The target is a DUF1905 domain-containing protein from Mycobacteriaceae.

Target sequence: MVTYRNPGPISFDAVIEKPDRPGAYVEFPFSSVELFGVRARVPVHVRFDDTVDYTGSLAPYGGRHILGVRKEIQDTLGKSHGDTVHVELSLDTDRAEVAED

Starting antibody Fv, numbered sequentially along each chain: VH: QVQLVQSGAEVKKPGASVKVSCKASGYSITTDTMNWVRQAPGQGLEWMGWIVVEHGITDYAQKVQGRVTMTADTSTSTAYMDLRSLRSDDTAVYYCARINIETSPRKMDVWGQGTTVTVSS VL: DIVMTQTPLSLSVTPGQPASISCKSSQSVENSDGVIYLYWYLQKPGQPPQLLIYEVSNRESGVPDRFSGSGSGTDFTLKISRVEAEDVGIYYCMQSYQPPITFGQGTKVEIK

Predicted complex (target, then binder):
């Protein structure tokens, strides 16, 4: 069973990527190992541009973690590939067991 | 028990398309990265691409880029690989293989039984 | 692309004797956190591949302790301390550090 470190709320700006195939995403710019203590998926609550809530996961992708930006979210934000989005995220403690220290 | 069951063998002509399905049972595919790996007769394993099911994000091997589409339907727990403009060198056994990103990312721990696709004129 | 090179490509072993398979990567498969994304699979005749060893040296659940993995840098080894008849098949190393995920050419292990 995977247990997580809870670093508290994290915010950052990122560019929406992958315009030429289904599925747009932003790269998580920090180390998930350093912040959450895991290499696995990180369950998160997300708010994009202070307006759109999304509950999902940071998913491993190559040597990094990514966060999908679904078509519905893009449409609501009026944004697409190449645009910068503000991301606020926090660990979803309903789905993630927090490690005891 | 966790299981991936693939659709049956296909015989196709050059220029046609094939769509292989991969149905998961015993768990939700939403948390998977579903890989597609093929093996030509007498040859080794060749990764074709993957789909991060939760986000619908794909990455394809260069050799098949532009000819392949990988999708998933979480309501039926089924992943699909659609390969178009088939050539004789696409003759292979096609496997789906999951990466369980919740516990140990990047290992393909469960594989489907394989789907033989034969492309001949 | 990271090229994975296995040696030997074929190995014929007397039952009960050891076997050793080498896998070399064309570049590092180690993440910045120190984890090395190197894996070993066995494909028995007529079956899909099955995971034996993950992250260099960890045995997957249900894999006998006669299988061991080791290595560092770009050089990795799978050892079978005493080969049994059920170990016949093709062994592959794999890296999943970065896409495209790549496999070695395979090493066919037979009993003589």
């Amino acid at each position: 069973m995977v247990t997580y470190r809870n670093p508290g709320p994290i915010s950052f700006d990122a560019v929406i990527e992958k315009p030429d195939r289904p599925g747009a995403y932003v790269e998580f710019p920090f180390s998930s190992v350093e912040l959450f203590g895991v290499r696995a998926r990180v369950p998160v609550h997300v708010r994009f541009d202070d307006t759109v809530d999304y509950t999902g996961s940071l998913a491993p992708y190559g040597g990094r973690h990514i966060l999908g930006v679904r078509k519905e979210i893009q449409d609501t934000l009026g944004k697409s590939h190449g645009d910068t989005v503000h991301v606020e995220l926090s660990l979803d403690t309903d789905r993630a067991e927090v490690a005891e220290d | 028990q966790v299981q991936l069951v693939q659709s049956g063998a296909e015989v196709k002509k050059p220029g046609a398309s094939v769509k292989v399905s991969c149905k998961a049972s015993g768990y939700s595919i939403t948390t998977d990265t579903m890989n597609w790996v093929r093996q030509a007769p007498g040859q080794g394993l060749e990764w074709m691409g993957w789909i991060v099911v939760e986000h619908g994000i794909t990455d394809y091997a260069q050799k098949v880029q532009g000819r392949v589409t990988m999708t998933a339907d979480t309501s039926t727990s089924t992943a699909y690989m659609d390969l178009r403009s088939l050539r004789s060198d696409d003759t292979a056994v096609y496997y789906c293989a999951r990466i369980n990103i919740e516990t140990s990312p990047r290992k393909m721990d469960v594989w489907g039984q394989g789907t033989t696709v034969t492309v001949s004129s | 692309d990271i090229v994975m090179t296995q040696t030997p490509l074929s190995l014929s072993v007397t039952p009960g004797q050891p076997a050793s398979i080498s896998c070399k990567s064309s570049q590092s498969v180690e993440n910045s956190d120190g984890v090395i994304y190197l894996y070993w699979y066995l494909q028995k005749p007529g079956q899909p591949p099955q995971l034996l060893i993950y992250e260099v040296s960890n045995r997957e659940s249900g894999v006998p302790d006669r299988f061991s993995g080791s290595g560092s840098g770009t050089d990795f080894t799978l050892k079978i301390s005493r080969v049994e008849a059920e170990d016949v098949g093709i062994y592959y190393c794999m890296q999943s550090y970065q896409p495209p995920i790549t496999f070695g050419q395979g090493t066919k292990v037979e009993i003589k």

All structures and binding outcomes here are in silico predictions, not measurements.

The first mutant changes VL proline 99 to tyrosine, and it underperforms the starting design in silico. Pro99, in CDR-L3, only grazes the target's Gly62. The mutant cannot be placed reliably, so whether the cost lies in tyrosine's bulk or the loss of proline's rigidity is unclear. The starting design remains the parent.

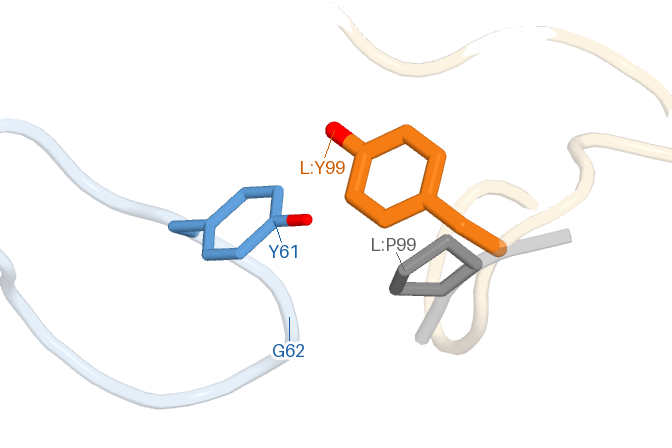
VL proline 99 (gray) to tyrosine (orange), with the target's Tyr61 and Gly62 in blue. Only one of the repeated predictions is pictured each time, with dashes for its possible hydrogen bonds; only those that persist from model to model count as bonds in the text.

Changing VH aspartate 59 to glutamine and VH glutamate 102 to arginine gives a mutant that underperforms the parent. Asp59 in CDR-H2 forms a salt bridge with target Arg21, as Glu102 in CDR-H3 does with target Arg41. The new arrangement is uncertain. Repulsion between Arg102 and the target's Arg41 is plausible, but neither mutation is tested alone.

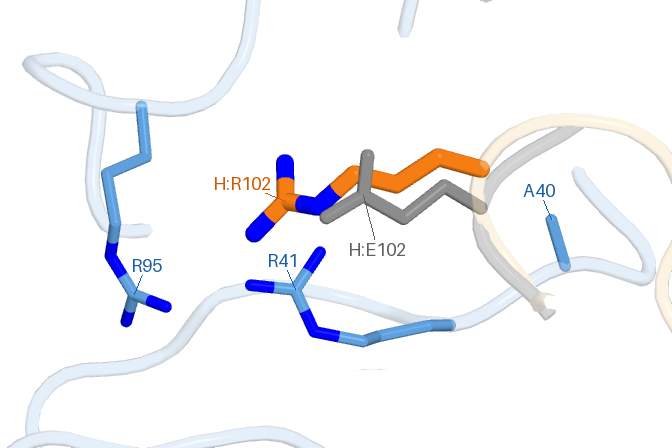
VH glutamate 102 to arginine, overlaid on the parent's pose beside target Ala40, Arg41 and Arg95.

With VL aspartate 33 changed to leucine, the design underperforms in silico. Asp33, in CDR-L1, rests against target Val33, a seemingly suitable neighbor for leucine. Yet the mutant has no dependable pose, suggesting that this loop position prefers a short, polar side chain.

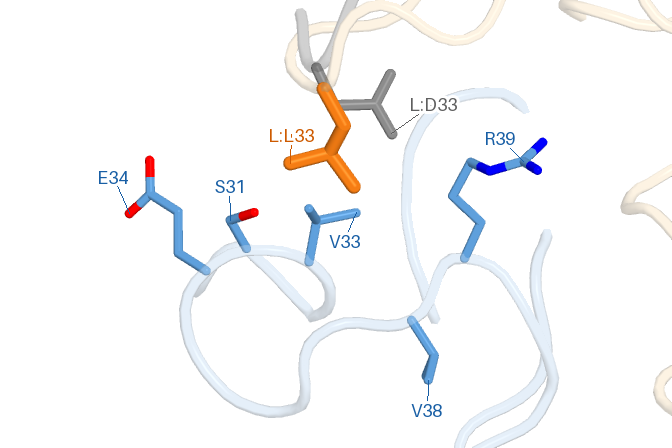
VL aspartate 33 to leucine, overlaid on the parent's pose near target Ser31, Val33 and Glu34.

The next mutant combines VH isoleucine 101 to tryptophan with VL asparagine 31 to histidine, and it underperforms the parent. Ile101 lies against target Arg41 and Pro60, sharing a backbone hydrogen bond with the former, while Asn31 just reaches target Gly63. Tryptophan may crowd that bond, although the new contacts are unresolved and histidine could also contribute.

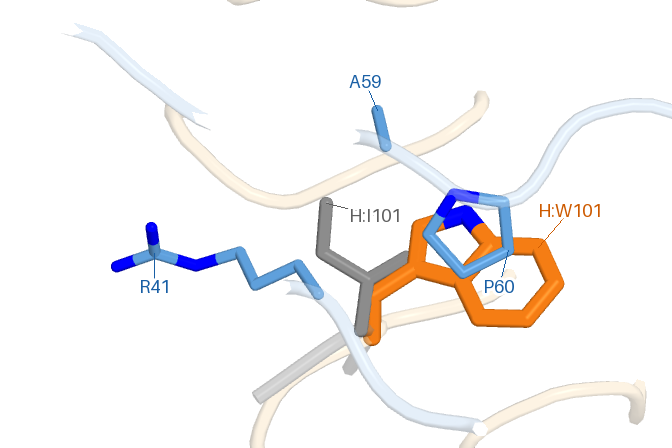
VH isoleucine 101 to tryptophan, with target Arg41, Ala59 and Pro60.

Together, VL tyrosine 37 to phenylalanine and VL tyrosine 97 to leucine outperform the parent in silico by a wide margin. Both tyrosines make only glancing contact. In their place, Phe37 settles against target Gly62 and Gly63, and Leu97 forms a backbone-to-backbone hydrogen bond with that same Gly63. Trimming the side chains probably allows a closer approach to this glycine loop, though the credit cannot be divided. Elsewhere, VH Trp50 gains a hydrogen bond to target Tyr61, and VH Asp59 loses its salt bridge. This mutant becomes the parent.

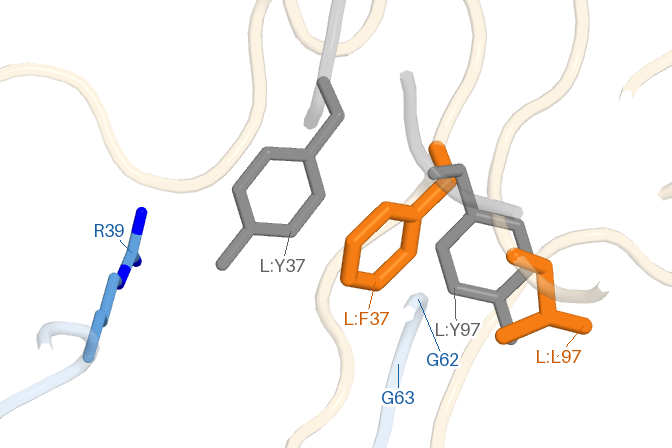
VL tyrosine 97 to leucine and tyrosine 37 to phenylalanine, with target Arg39, Gly62 and Gly63.

A mutant carrying VH glutamate 102 to aspartate and VL aspartate 33 to glycine greatly underperforms. In the parent, Glu102 pairs with target Arg41, and Asp33 now hydrogen-bonds to target Ser31. No trustworthy pose emerges, but glycine cannot supply a side-chain hydrogen bond, and the shorter acid may meet the arginine less comfortably.

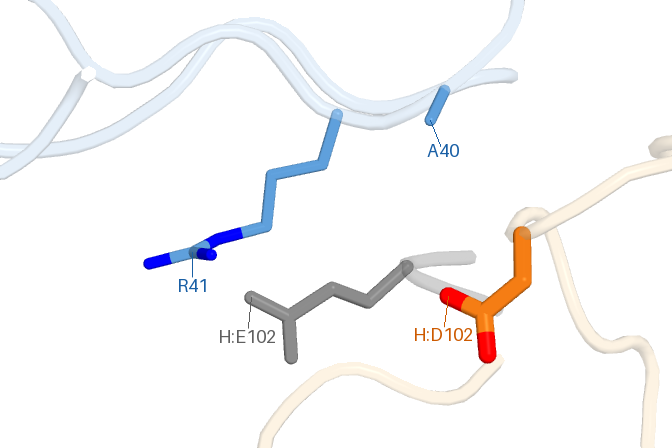
VH glutamate 102 to aspartate, overlaid on the parent's pose beside target Ala40 and Arg41.

Mutating VH glutamate 102 to tyrosine and VL glutamate 55 to tryptophan makes the design underperform severely in silico. The glutamates form salt bridges with target Arg41 and Arg39, respectively. The mutant's placement is uncertain, but neutral rings cannot balance those positive charges, which is a likely cause.

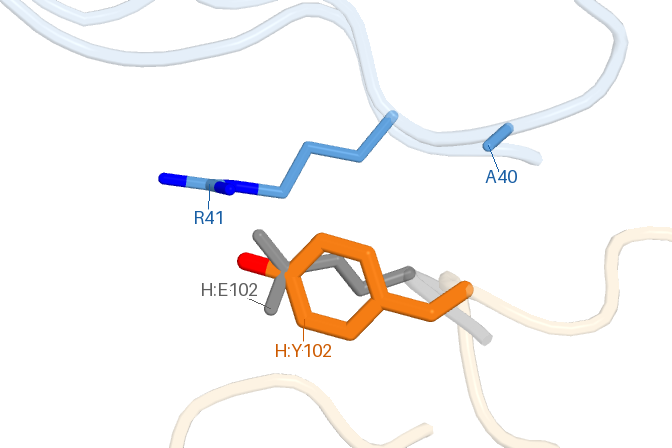
VH glutamate 102 to tyrosine, overlaid on the parent's pose beside target Ala40 and Arg41.

In CDR-H2, VH isoleucine 57 to tyrosine is paired with VH threonine 58 to isoleucine, and the result heavily underperforms the parent. Ile57 nestles among target Gly23, Tyr25, Tyr61 and Ile66, whereas Thr58 skims the surface. Tyrosine may be too large for that niche, although no reliable structure supports this or separates the two effects.

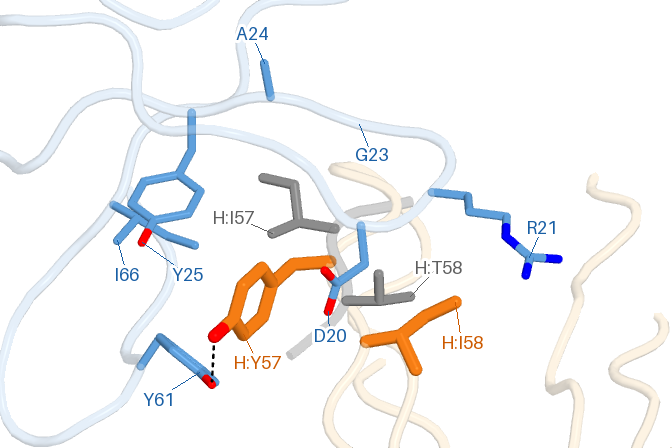
VH isoleucine 57 to tyrosine and threonine 58 to isoleucine, with target Asp20, Gly23, Tyr25, Tyr61 and Ile66.

On its own, VH histidine 55 to serine greatly underperforms in silico. His55, also in CDR-H2, hydrogen-bonds to the backbone and side chain of target Ser57 and leans on target Gly68. The mutant's contacts cannot be assigned, but serine is probably too short to span these strand residues as the imidazole ring does.

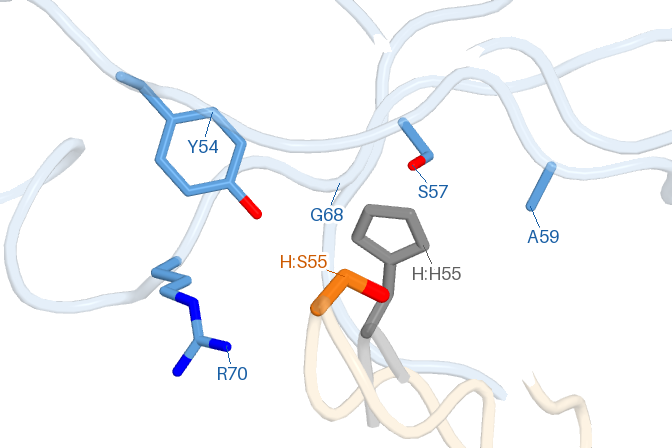
VH histidine 55 to serine, with target Tyr54, Ser57, Gly68 and Arg70.

When VH isoleucine 101 to threonine accompanies VL aspartate 33 to tyrosine, the mutant underperforms by a large margin. Ile101 touches target Arg41, Ala59 and Pro60, while Asp33 engages target Ser31 and Val33. One mutation reduces nonpolar surface and the other replaces a small acid with a bulky ring. Without a credible pose, this pair alone cannot show which matters.

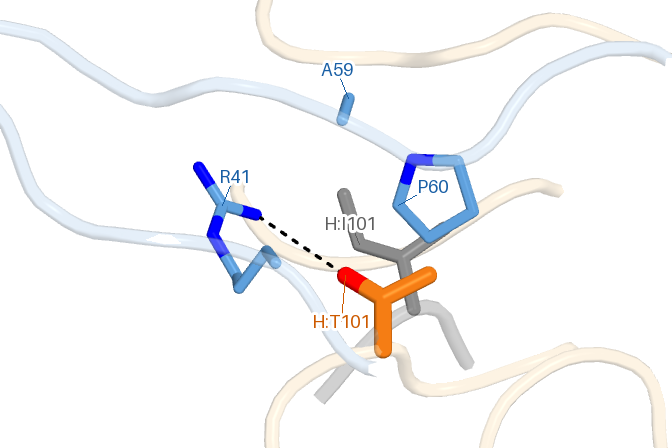
VH isoleucine 101 to threonine, with target Arg41, Ala59 and Pro60.

Shortening VH isoleucine 57 to valine yields a mutant that outperforms the parent in silico. Valine keeps the contacts with target Gly23, Tyr25, Tyr61 and Ile66 despite having one carbon fewer. Nearby, VH Glu54 gains a hydrogen bond to the backbone of target Ser57 while losing a salt bridge to target Arg41, and VH His55 meets target Leu67. The smaller residue may let CDR-H2 sit more snugly on the strands. Val57 is carried forward.

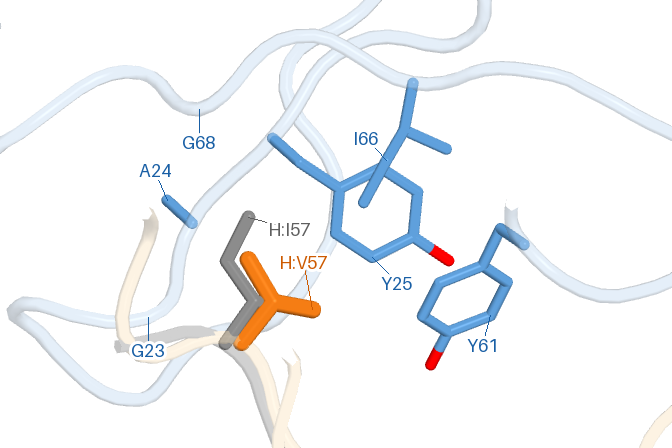
VH isoleucine 57 to valine, with target Gly23, Tyr25, Tyr61 and Ile66.

The combination of VH tryptophan 50 to tyrosine and VH glutamate 102 to aspartate underperforms sharply. Tyr50 still lies against target Tyr61, but hydrogen-bonds to the backbone of target Gly62 instead. Asp102 preserves the salt bridge with target Arg41 but loses glutamate's close packing there, and VH Pro105 loses contact with target Arg39 and Ala40. Size and reach thus seem to matter even when chemical class is conserved, though either mutation could be responsible.

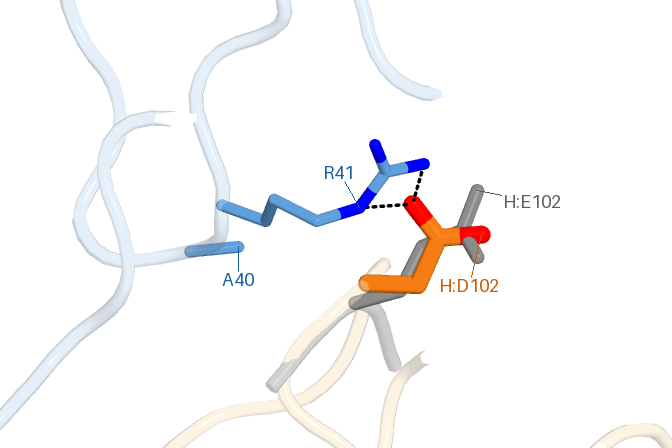
VH glutamate 102 to aspartate, with target Ala40 and Arg41.

Made in the current parent, VL aspartate 33 to leucine greatly underperforms in silico. Asp33 hydrogen-bonds to target Ser31, despite lying near the like charge of target Glu34. Leucine would remove both the repulsion and the bond. Its pose is undetermined, but the outcome suggests that the polar contact is worth the electrostatic cost.

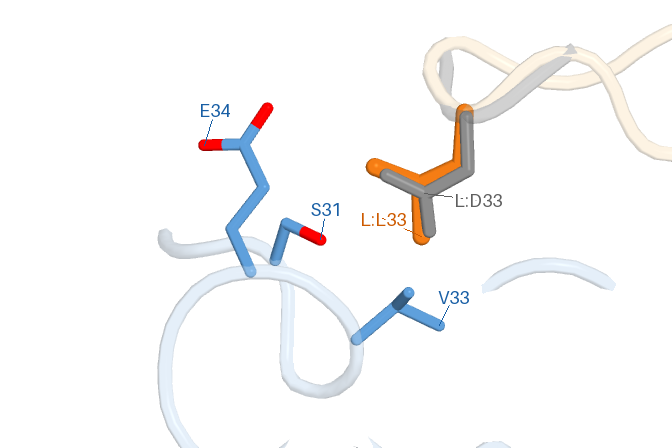
VL aspartate 33 to leucine, overlaid on the parent's pose near target Ser31, Val33 and Glu34.

As a single mutation, VH isoleucine 101 to threonine outperforms the parent. Threonine keeps the backbone hydrogen bond with target Arg41 and the contact with target Pro60, but no longer presses against Arg41 or Ala59. That arginine now meets VH Thr31 and forms a salt bridge with VH Glu54, perhaps because it has more room. Thr101 is retained. The result also points to VL Tyr33 as the likelier liability in the earlier pairing, although the parents differ.

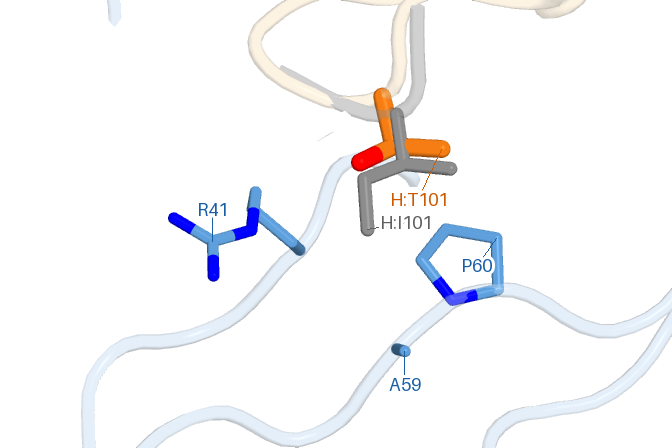
VH isoleucine 101 to threonine, beside target Arg41, Ala59 and Pro60.

Further along CDR-H3, VH serine 104 to leucine underperforms in silico. Serine lightly brushes target Arg39 and Ala40, whereas leucine finds no consistent partner. The mutation appears to add hydrophobic surface that this polar target loop cannot bury.

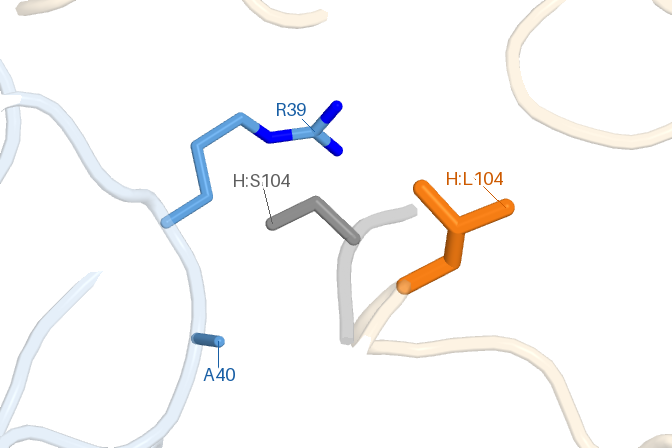
VH serine 104 to leucine, with target Arg39 and Ala40.

With VH threonine 31 changed to tyrosine and VL serine 96 to leucine, the mutant outperforms the parent in silico. The direct contacts do not explain why: Tyr31 in CDR-H1 lies against target Arg41 as threonine does, and Leu96, like serine, scarcely reaches target Gly62 and Gly63. The benefit may be indirect, since VH Ser104 gains hydrogen bonds with target Arg39 and VH Trp50 recovers its bond to target Tyr61, although VH Glu54 loses its salt bridge. Both mutations pass into the parent.

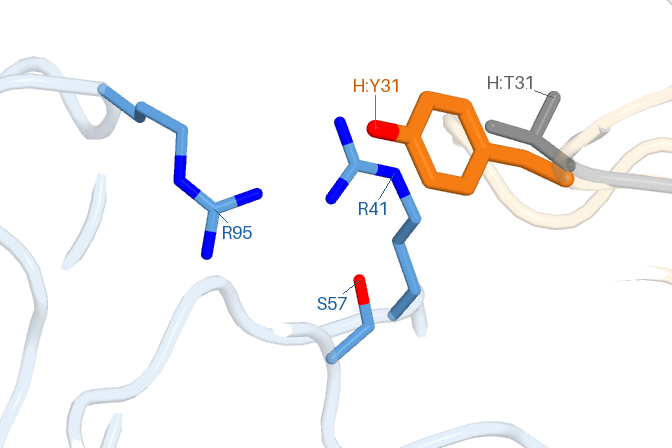
VH threonine 31 to tyrosine, with target Arg41, Ser57 and Arg95.

A mutant with VH glycine 56 to serine and VL leucine 96 to glycine underperforms the parent. Both positions stay at the fringe of the interface, the first near target Gly23 and the second near target Gly62 and Gly63. However, VH Ser104 loses its hydrogen bonds and packing with target Arg39. VL Leu96 may help support CDR-H3, but no mutant isolates that effect.

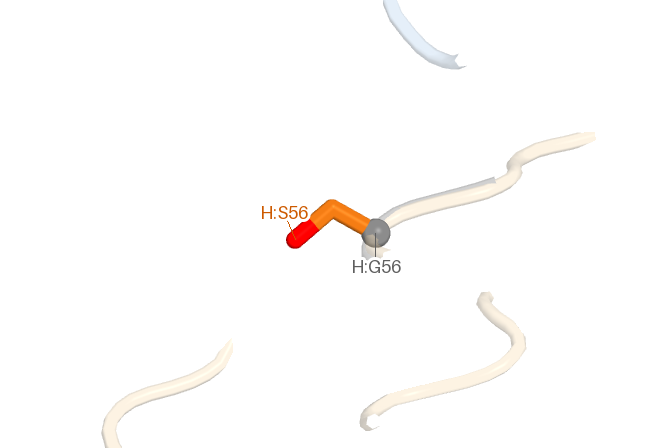
VH glycine 56 to serine, with no target residue near enough to be drawn.

The best design carries VH Tyr31, Val57 and Thr101 with VL Phe37, Leu96 and Leu97, and it far outperforms the starting design in silico.

Its sequence: VH: QVQLVQSGAEVKKPGASVKVSCKASGYSITYDTMNWVRQAPGQGLEWMGWIVVEHGVTDYAQKVQGRVTMTADTSTSTAYMDLRSLRSDDTAVYYCARINTETSPRKMDVWGQGTTVTVSS VL: DIVMTQTPLSLSVTPGQPASISCKSSQSVENSDGVIFLYWYLQKPGQPPQLLIYEVSNRESGVPDRFSGSGSGTDFTLKISRVEAEDVGIYYCMQLLQPPITFGQGTKVEIK

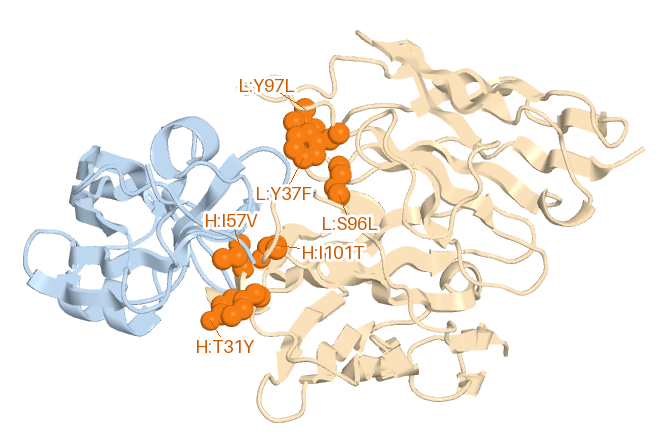
The final complex, with the target pale blue, the binder pale orange and side chains that differ from the start as orange spheres.

Against this target, the predictions favor acidic partners for Arg41 and Arg39, supplied by VH Glu102 and VL Glu55. They also favor a compact threonine at VH 101, whose backbone bonds to target Arg41, and a small polar serine at VH 104. Along the target's strands, the preferred CDR-H2 offers VH Trp50 to Tyr61, VH Glu54 and His55 to Ser57, and a small branched VH Val57 to the patch formed by Tyr25, Tyr61 and Ile66.

In VL, the predictions favor Asp33 beside target Ser31, and the combination of Phe37 and Leu97 at the target's glycine loop. They argue against leucine at VL 33 or VH 104, tyrosine at VL 99 and serine at VH 55. Less certainly, because the evidence comes from paired mutations, they disfavor large rings at VH 57 or 101 and shortening, neutralizing or reversing the acid at VH 102.